User: The target is a single-stranded DNA-binding protein: MSVNSVSLVGRAGRDPEVRYFESGSIVANLTLAVNRRSKQDEPDWFNLEIWGKQAQVAADYVKKGSLIGITGSFKLDQWKDKNTGEERQKPVVRVDRLELLGTRRDDESRFNNQQQNMPHTNEEDIPF

The starting binder is a nanobody: EVQLVESGGGLVQAGGSLRLSCVASGIILGNRWLAWYRQPPGNERDWVATIGLVKKHYADSVKGRFTVSRDNAKNTLYLQMNSLEPEDTATYYCWDQLDKIWGQGTLVTVSS

Where do they meet?

Reply: The site spans target strand and loop residues Tyr20 to Ile26 and a helical stretch from Lys53 to Tyr61. The binder's CDR1 and CDR2 face the helix, while its framework and CDR3 meet the strands and loop. Numbering is sequential along each chain, without an antibody scheme. All structures and binding outcomes here are computed, not measured.

User: Swaps are in the binder, contacts are on the target, and the reference is the best design so far. In CDR2, Gly52 grazes Asp60, while Leu53 touches Tyr61 and hydrogen-bonds to Asp60 through its backbone. Is p.Gly52Tyr with p.Leu53Thr a good or bad idea?

Reply: A bad idea: predicted binding drops sharply. No reliable pose emerges. Tyrosine may crowd the helix, but either swap could be responsible.

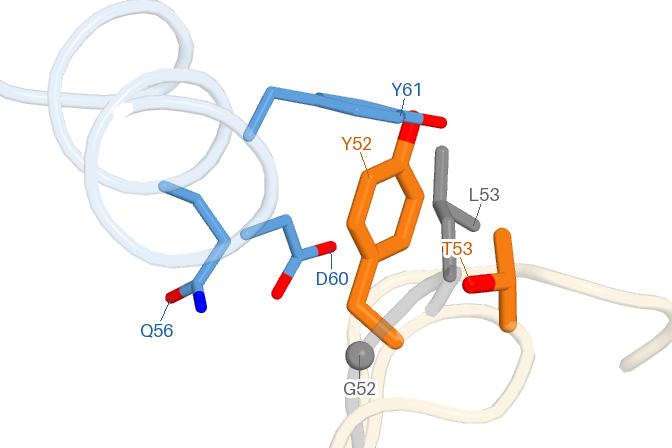
Swaps p.Gly52Tyr and p.Leu53Thr on the reference pose by Gln56, Asp60 and Tyr61, with old side chains gray, new ones orange and target residues blue. Dashes in these pictures mark polar contacts in a single prediction; the text follows the consensus of the predictions, so the two can differ.

User: CDR1's Trp33 lies against Lys53, Gln56, Val57 and Asp60, hydrogen-bonding to Asp60. CDR2's Val54 touches Asp60 and Tyr61. Say whether p.Trp33Gln with p.Val54Trp hurts or helps.

Reply: The pair is predicted to hurt badly, leaving the pose uncertain. Losing the broad ring that covers the helix is a plausible cause, as is added bulk at 54.

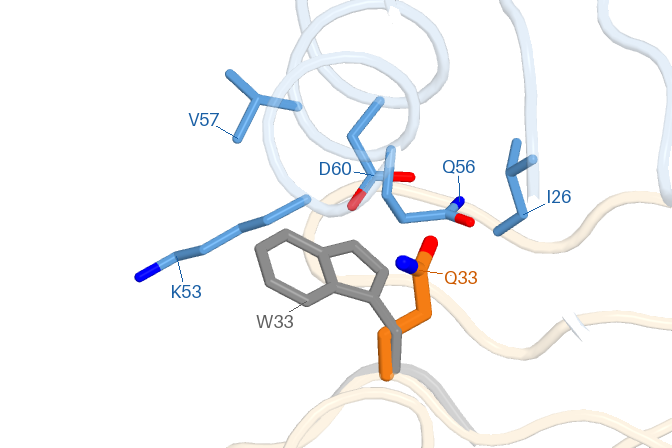
Swap p.Trp33Gln on the reference pose, with Ile26, Lys53, Gln56, Val57 and Asp60.

User: CDR2's His57 rests on Ala59 and hydrogen-bonds to Asp60. True or false: p.His57Lys boosts affinity.

Reply: False; predicted affinity falls steeply, with no dependable pose. Lysine could complement Asp60's charge, but a flexible chain probably covers Ala59 less well than a ring.

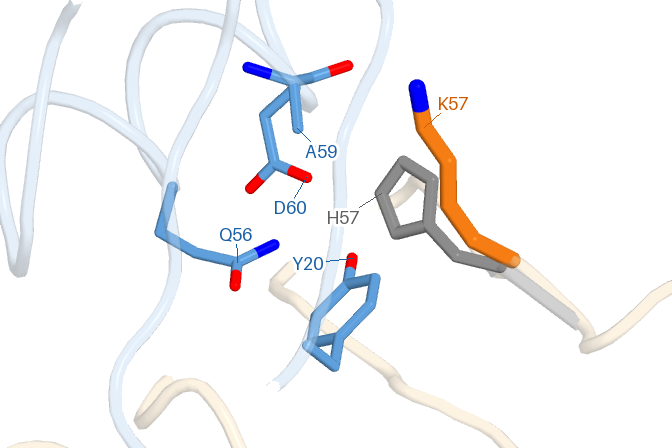
Swap p.His57Lys on the reference pose, with Tyr20, Gln56, Ala59 and Asp60.

User: CDR2's Thr50 brushes Tyr20 and Gln56. Does p.Thr50Ile hurt binding?

Reply: Yes, severely in the prediction, and the binder finds no convincing placement. This spot may need threonine's hydroxyl or smaller size.

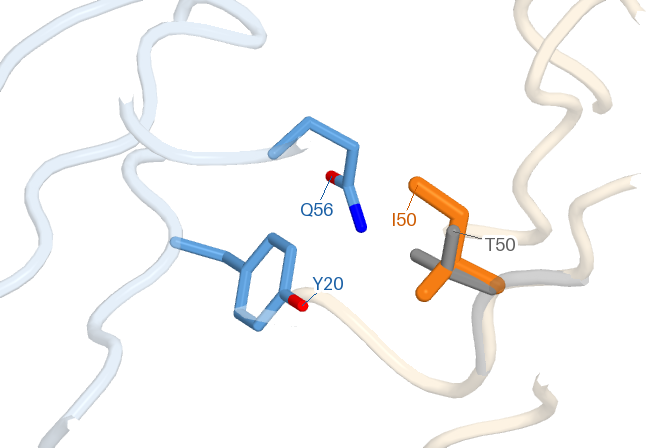
Swap p.Thr50Ile on the reference pose, with Tyr20 and Gln56.

User: CDR1's Ile28 and Gly30 make no lasting contact. Is p.Ile28Thr with p.Gly30Arg expected to enhance or reduce affinity?

Reply: It is expected to enhance it, and this design becomes the reference. Neither new residue holds the target, so contacts don't explain the gain.

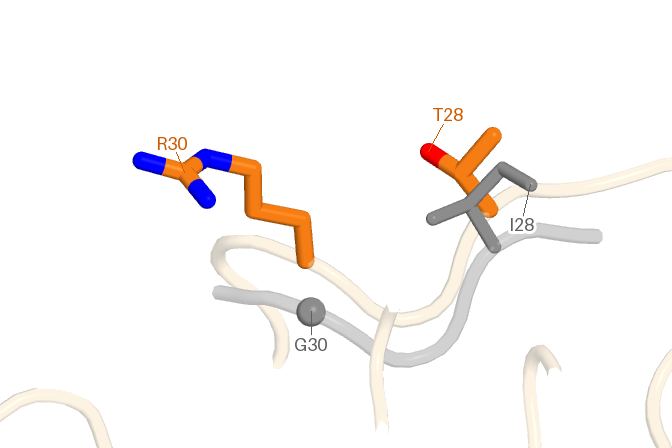
Swaps p.Ile28Thr and p.Gly30Arg, with no target residue close enough to draw.

User: Val54 touches Asp60 and Tyr61, and its neighbor Lys55 leans on Asp60. Explain whether p.Val54Asn with p.Lys55Asn gains or loses affinity.

Reply: It loses predicted affinity. Asn55 hydrogen-bonds to Asp60 and Ala59's backbone, but Asn54 only skims Asp60, and binder His57 loses both its contacts. The lost packing and positive charge may outweigh the new bonds.

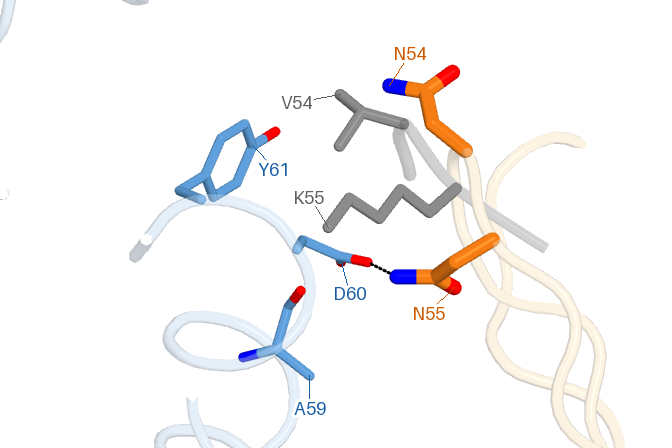
Swaps p.Val54Asn and p.Lys55Asn, with Ala59, Asp60 and Tyr61.

User: Leu53 has its backbone bond to Asp60, and CDR3's Leu98 has no steady partner. Is p.Leu53Arg with p.Leu98Ala a good or bad move?

Reply: A bad one: modelled binding drops a long way. Arg53 keeps the backbone bond without adding a salt bridge, and binder Trp95 loses its bond to Gly24's backbone. The binder may sit less well, though neither swap is isolated.

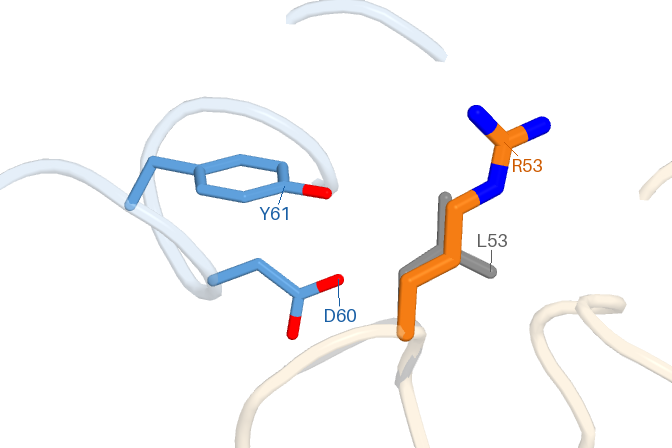
Swap p.Leu53Arg by Asp60 and Tyr61, with the old binder laid onto the new pose.

User: Val54 sits against Asp60 and Tyr61, with Leu98 still unengaged. Does p.Val54Ile with p.Leu98Lys help or hurt?

Reply: It hurts predicted binding. Ile54 keeps valine's partners and Lys98 finds none, so contacts give no explanation. Repulsion between Lys98 and the target's Lys53 is one possibility.

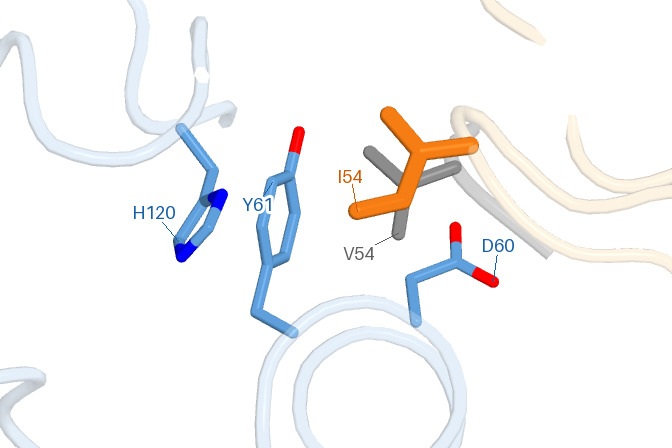
Swap p.Val54Ile by Asp60 and Tyr61, with the old binder laid onto the new pose.

User: Beside Leu98, Gln97 lightly touches Ile26, Gly52, Lys53 and Gln56. True or false: p.Gln97Lys with p.Leu98Phe raises affinity.

Reply: False; computed affinity plunges, and no trustworthy pose remains. Positive charge near the target's Lys53 may be unwelcome, though phenylalanine could also contribute.

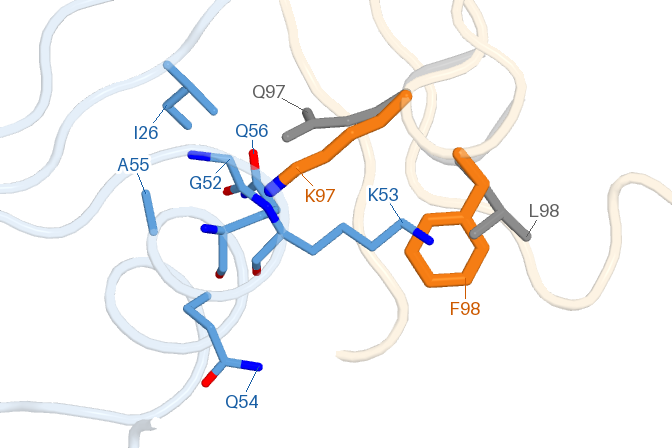
Swaps p.Gln97Lys and p.Leu98Phe on the reference pose, with Ile26, Lys53 and Gln56.

User: Thr50 still grazes Tyr20 and Gln56. Does p.Thr50Ile hurt in the current reference?

Reply: Yes, predicted binding again collapses without a settled pose. The repeat suggests that a larger, nonpolar side chain fits poorly here.

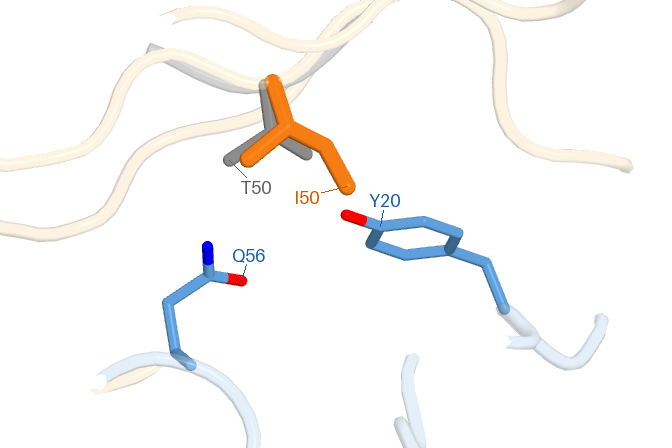
Swap p.Thr50Ile on the current reference pose, with Tyr20 and Gln56.

User: Leu98 has no regular contact. Should p.Leu98Asp alone enhance or reduce affinity?

Reply: It is expected to enhance it, and Asp98 joins the reference. It makes no steady contact either, but its negative charge may suit the target's nearby Lys53.

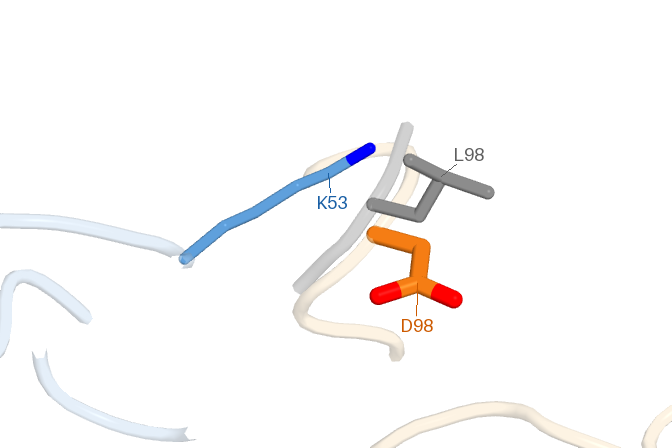
Swap p.Leu98Asp, with the target's Lys53.

User: His57 touches Ala59 and hydrogen-bonds to Asp60. Does p.His57Phe gain or lose affinity?

Reply: It gains predicted affinity and is carried forward. Phe57 keeps Ala59 but gives up the hydrogen bond. The pose shifts: binder Trp33 trades Val57 for Ile26 and Ala59, and binder Lys55's backbone bonds to Asp60. A ring seems to matter more here than polarity.

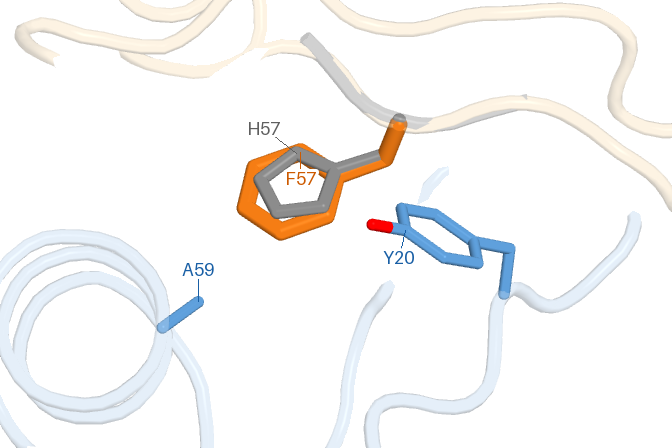
Swap p.His57Phe by Tyr20 and Ala59, with the old binder laid onto the new pose.

User: Leu53 holds Asp60 through its backbone. Is p.Leu53Gly a good or bad idea?

Reply: A bad idea, with a large predicted loss. Gly53 retains the bond, but the pose moves, binder Val54 loses its backbone bond to Asp60, and binder Tyr37 leaves Gly24. Leucine may help maintain the loop's shape.

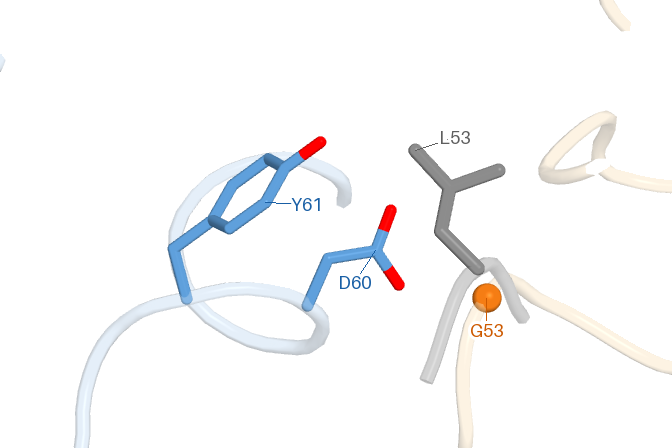
Swap p.Leu53Gly, with Asp60 and Tyr61.

User: CDR1's Asn31 has no steady contact. Gln97 now bonds to Gly24's backbone and touches Ile26 and Gln56. Say whether p.Asn31Gly with p.Gln97Phe hurts or helps.

Reply: Neither; predicted binding holds about steady, and the reference stays. Gly31 remains unengaged. In a shifted pose, Phe97 meets Tyr20 and Ile26, but the bond to Gly24 goes, as does one from binder Asp98 to Gln56.

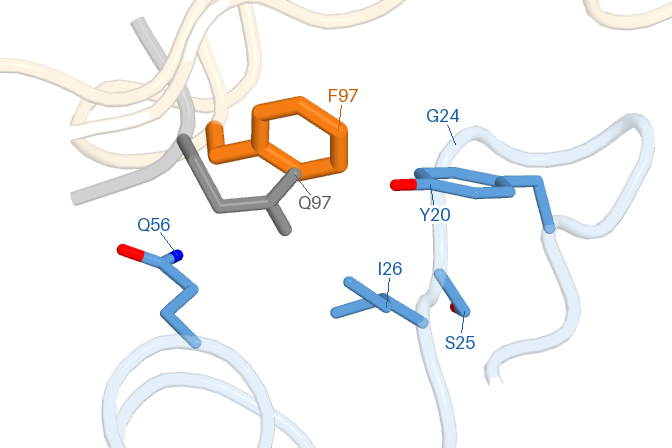
Swap p.Gln97Phe, with Tyr20, Gly24, Ile26 and Gln56.

User: From the same Gln97 contacts, true or false: p.Gln97Phe alone boosts affinity.

Reply: False; modelled affinity stays about level, so the reference keeps glutamine. Phe97 again meets Tyr20 and Ile26 at the cost of the same bonds. Added packing probably just offsets them, and the swap at 31 appears unimportant.

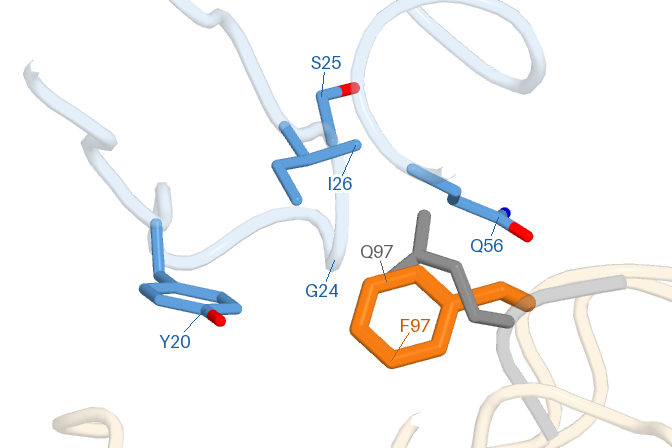
Swap p.Gln97Phe alone, with Tyr20, Gly24, Ile26 and Gln56.

User: The binder's Gly52 just reaches Asp60. Does p.Gly52Arg hurt binding?

Reply: Yes, heavily in the prediction, with no credible pose despite the complementary charge. Together with the tyrosine design, this suggests the loop lacks room here or needs glycine's backbone freedom.

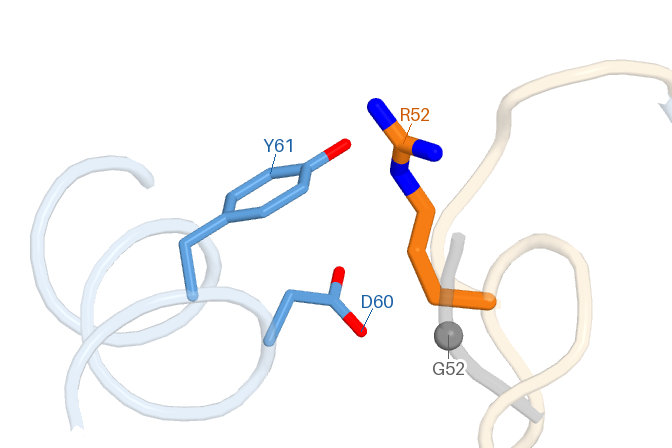
Swap p.Gly52Arg on the reference pose, with Asp60 and Tyr61.

User: Arg30 has no stable partner, and Phe57 rests on Ala59. Is p.Arg30Asp with p.Phe57Leu expected to enhance or reduce affinity?

Reply: It is expected to reduce it greatly. Asp30 stays unengaged, and Leu57 only skims Tyr20, Gln56 and Ala59. The pose shifts, pulling binder Trp33 off Ile26 and Ala59. That fits a preference for a ring at 57, although the charge reversal may matter too.

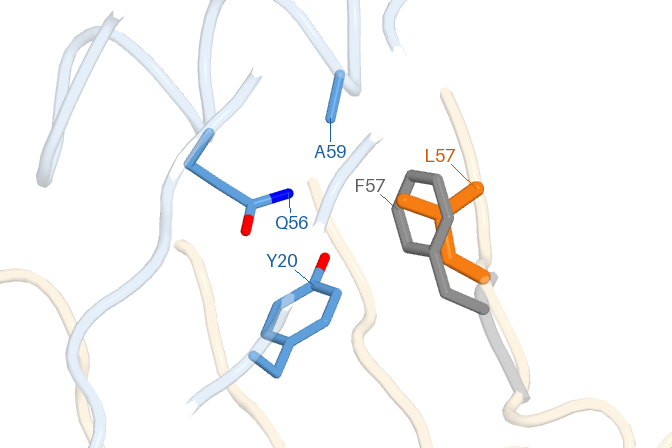
Swap p.Phe57Leu, with Tyr20, Gln56 and Ala59.

User: CDR1's Arg32 makes no lasting contact, while Gln97 bonds to Gly24 and touches Ile26 and Gln56. Explain whether p.Arg32Lys with p.Gln97Tyr gains or loses affinity.

Reply: It gains predicted affinity, and both swaps enter the reference. Lys32 stays unengaged, Tyr97 lies against Gly24 and Ile26, and binder Tyr37 leaves Gly24 to bond with Phe21's backbone. Tyrosine may fit this strand surface well, but phenylalanine is neutral and Lys32 could share the credit.

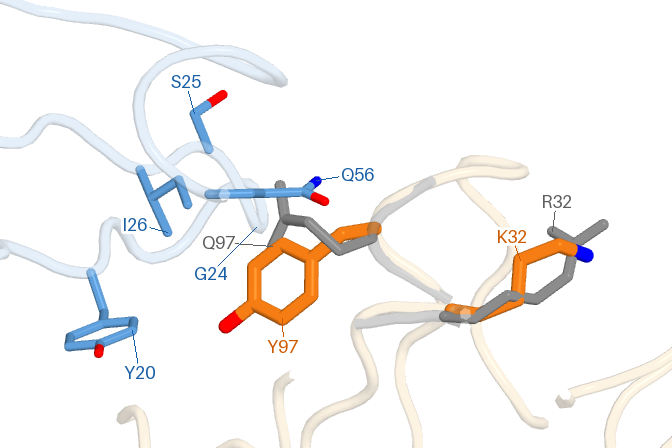
Swaps p.Gln97Tyr and p.Arg32Lys, with Tyr20, Gly24, Ile26 and Gln56.

User: Leu53 has its backbone bond to Asp60, and Tyr97 covers Gly24 and Ile26. Is p.Leu53Asn with p.Tyr97Val a good or bad idea?

Reply: A bad idea; computed binding falls far. Asn53 adds packing and a hydrogen bond to Asp60, but Val97 only brushes Tyr20 and Gln56. The pose shifts, breaking binder Val54's bond to Asp60 and Tyr37's to Phe21. Either swap may unseat the binder.

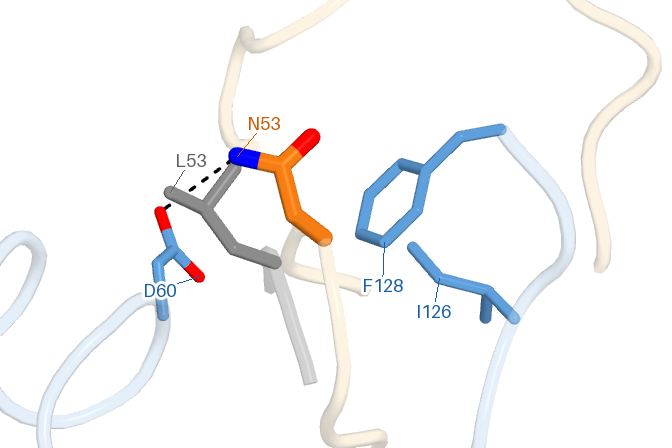
Swap p.Leu53Asn by Asp60, Ile126 and Phe128, with the old binder laid onto the new pose.

User: Which design is best overall?

Reply: The one carrying p.Ile28Thr, p.Gly30Arg, p.Arg32Lys, p.His57Phe, p.Gln97Tyr and p.Leu98Asp. It is predicted to bind far better than the start, with a confidently modelled interface. Its sequence is: EVQLVESGGGLVQAGGSLRLSCVASGITLRNKWLAWYRQPPGNERDWVATIGLVKKFYADSVKGRFTVSRDNAKNTLYLQMNSLEPEDTATYYCWDYDDKIWGQGTLVTVSS

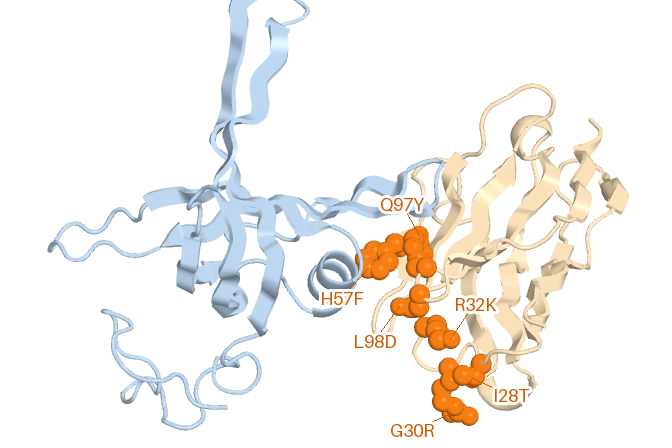
The whole final complex, with the target pale blue, the binder pale orange and changed side chains as orange spheres.

User: What does this target want from a binder?

Reply: On the helix, the predictions favor surrounding the target's Asp60 with hydrogen bonds from binder Trp33 and the backbone of residues 53 to 55. They favor keeping Leu53 and Val54, with an aromatic ring at 57 against the target's Ala59. An acid suits binder position 98, which forms a salt bridge with the target's Lys53 in the final design.

On the strands and loop, aromatic side chains carry the modelled interface. Binder Trp95, Tyr97 and Trp102 gather around the target's Gly24, while binder Trp47 meets Tyr20 and binder Tyr37 bonds to Phe21.

The predictions disfavor bulk at binder position 52, isoleucine at 50, glycine at 53 and lysine at 57. Designs with lysine at 97 or 98 also fare worse, though only in paired swaps. A new hydrogen bond or complementary charge seems worth little if it disturbs how CDR2 sits on the helix.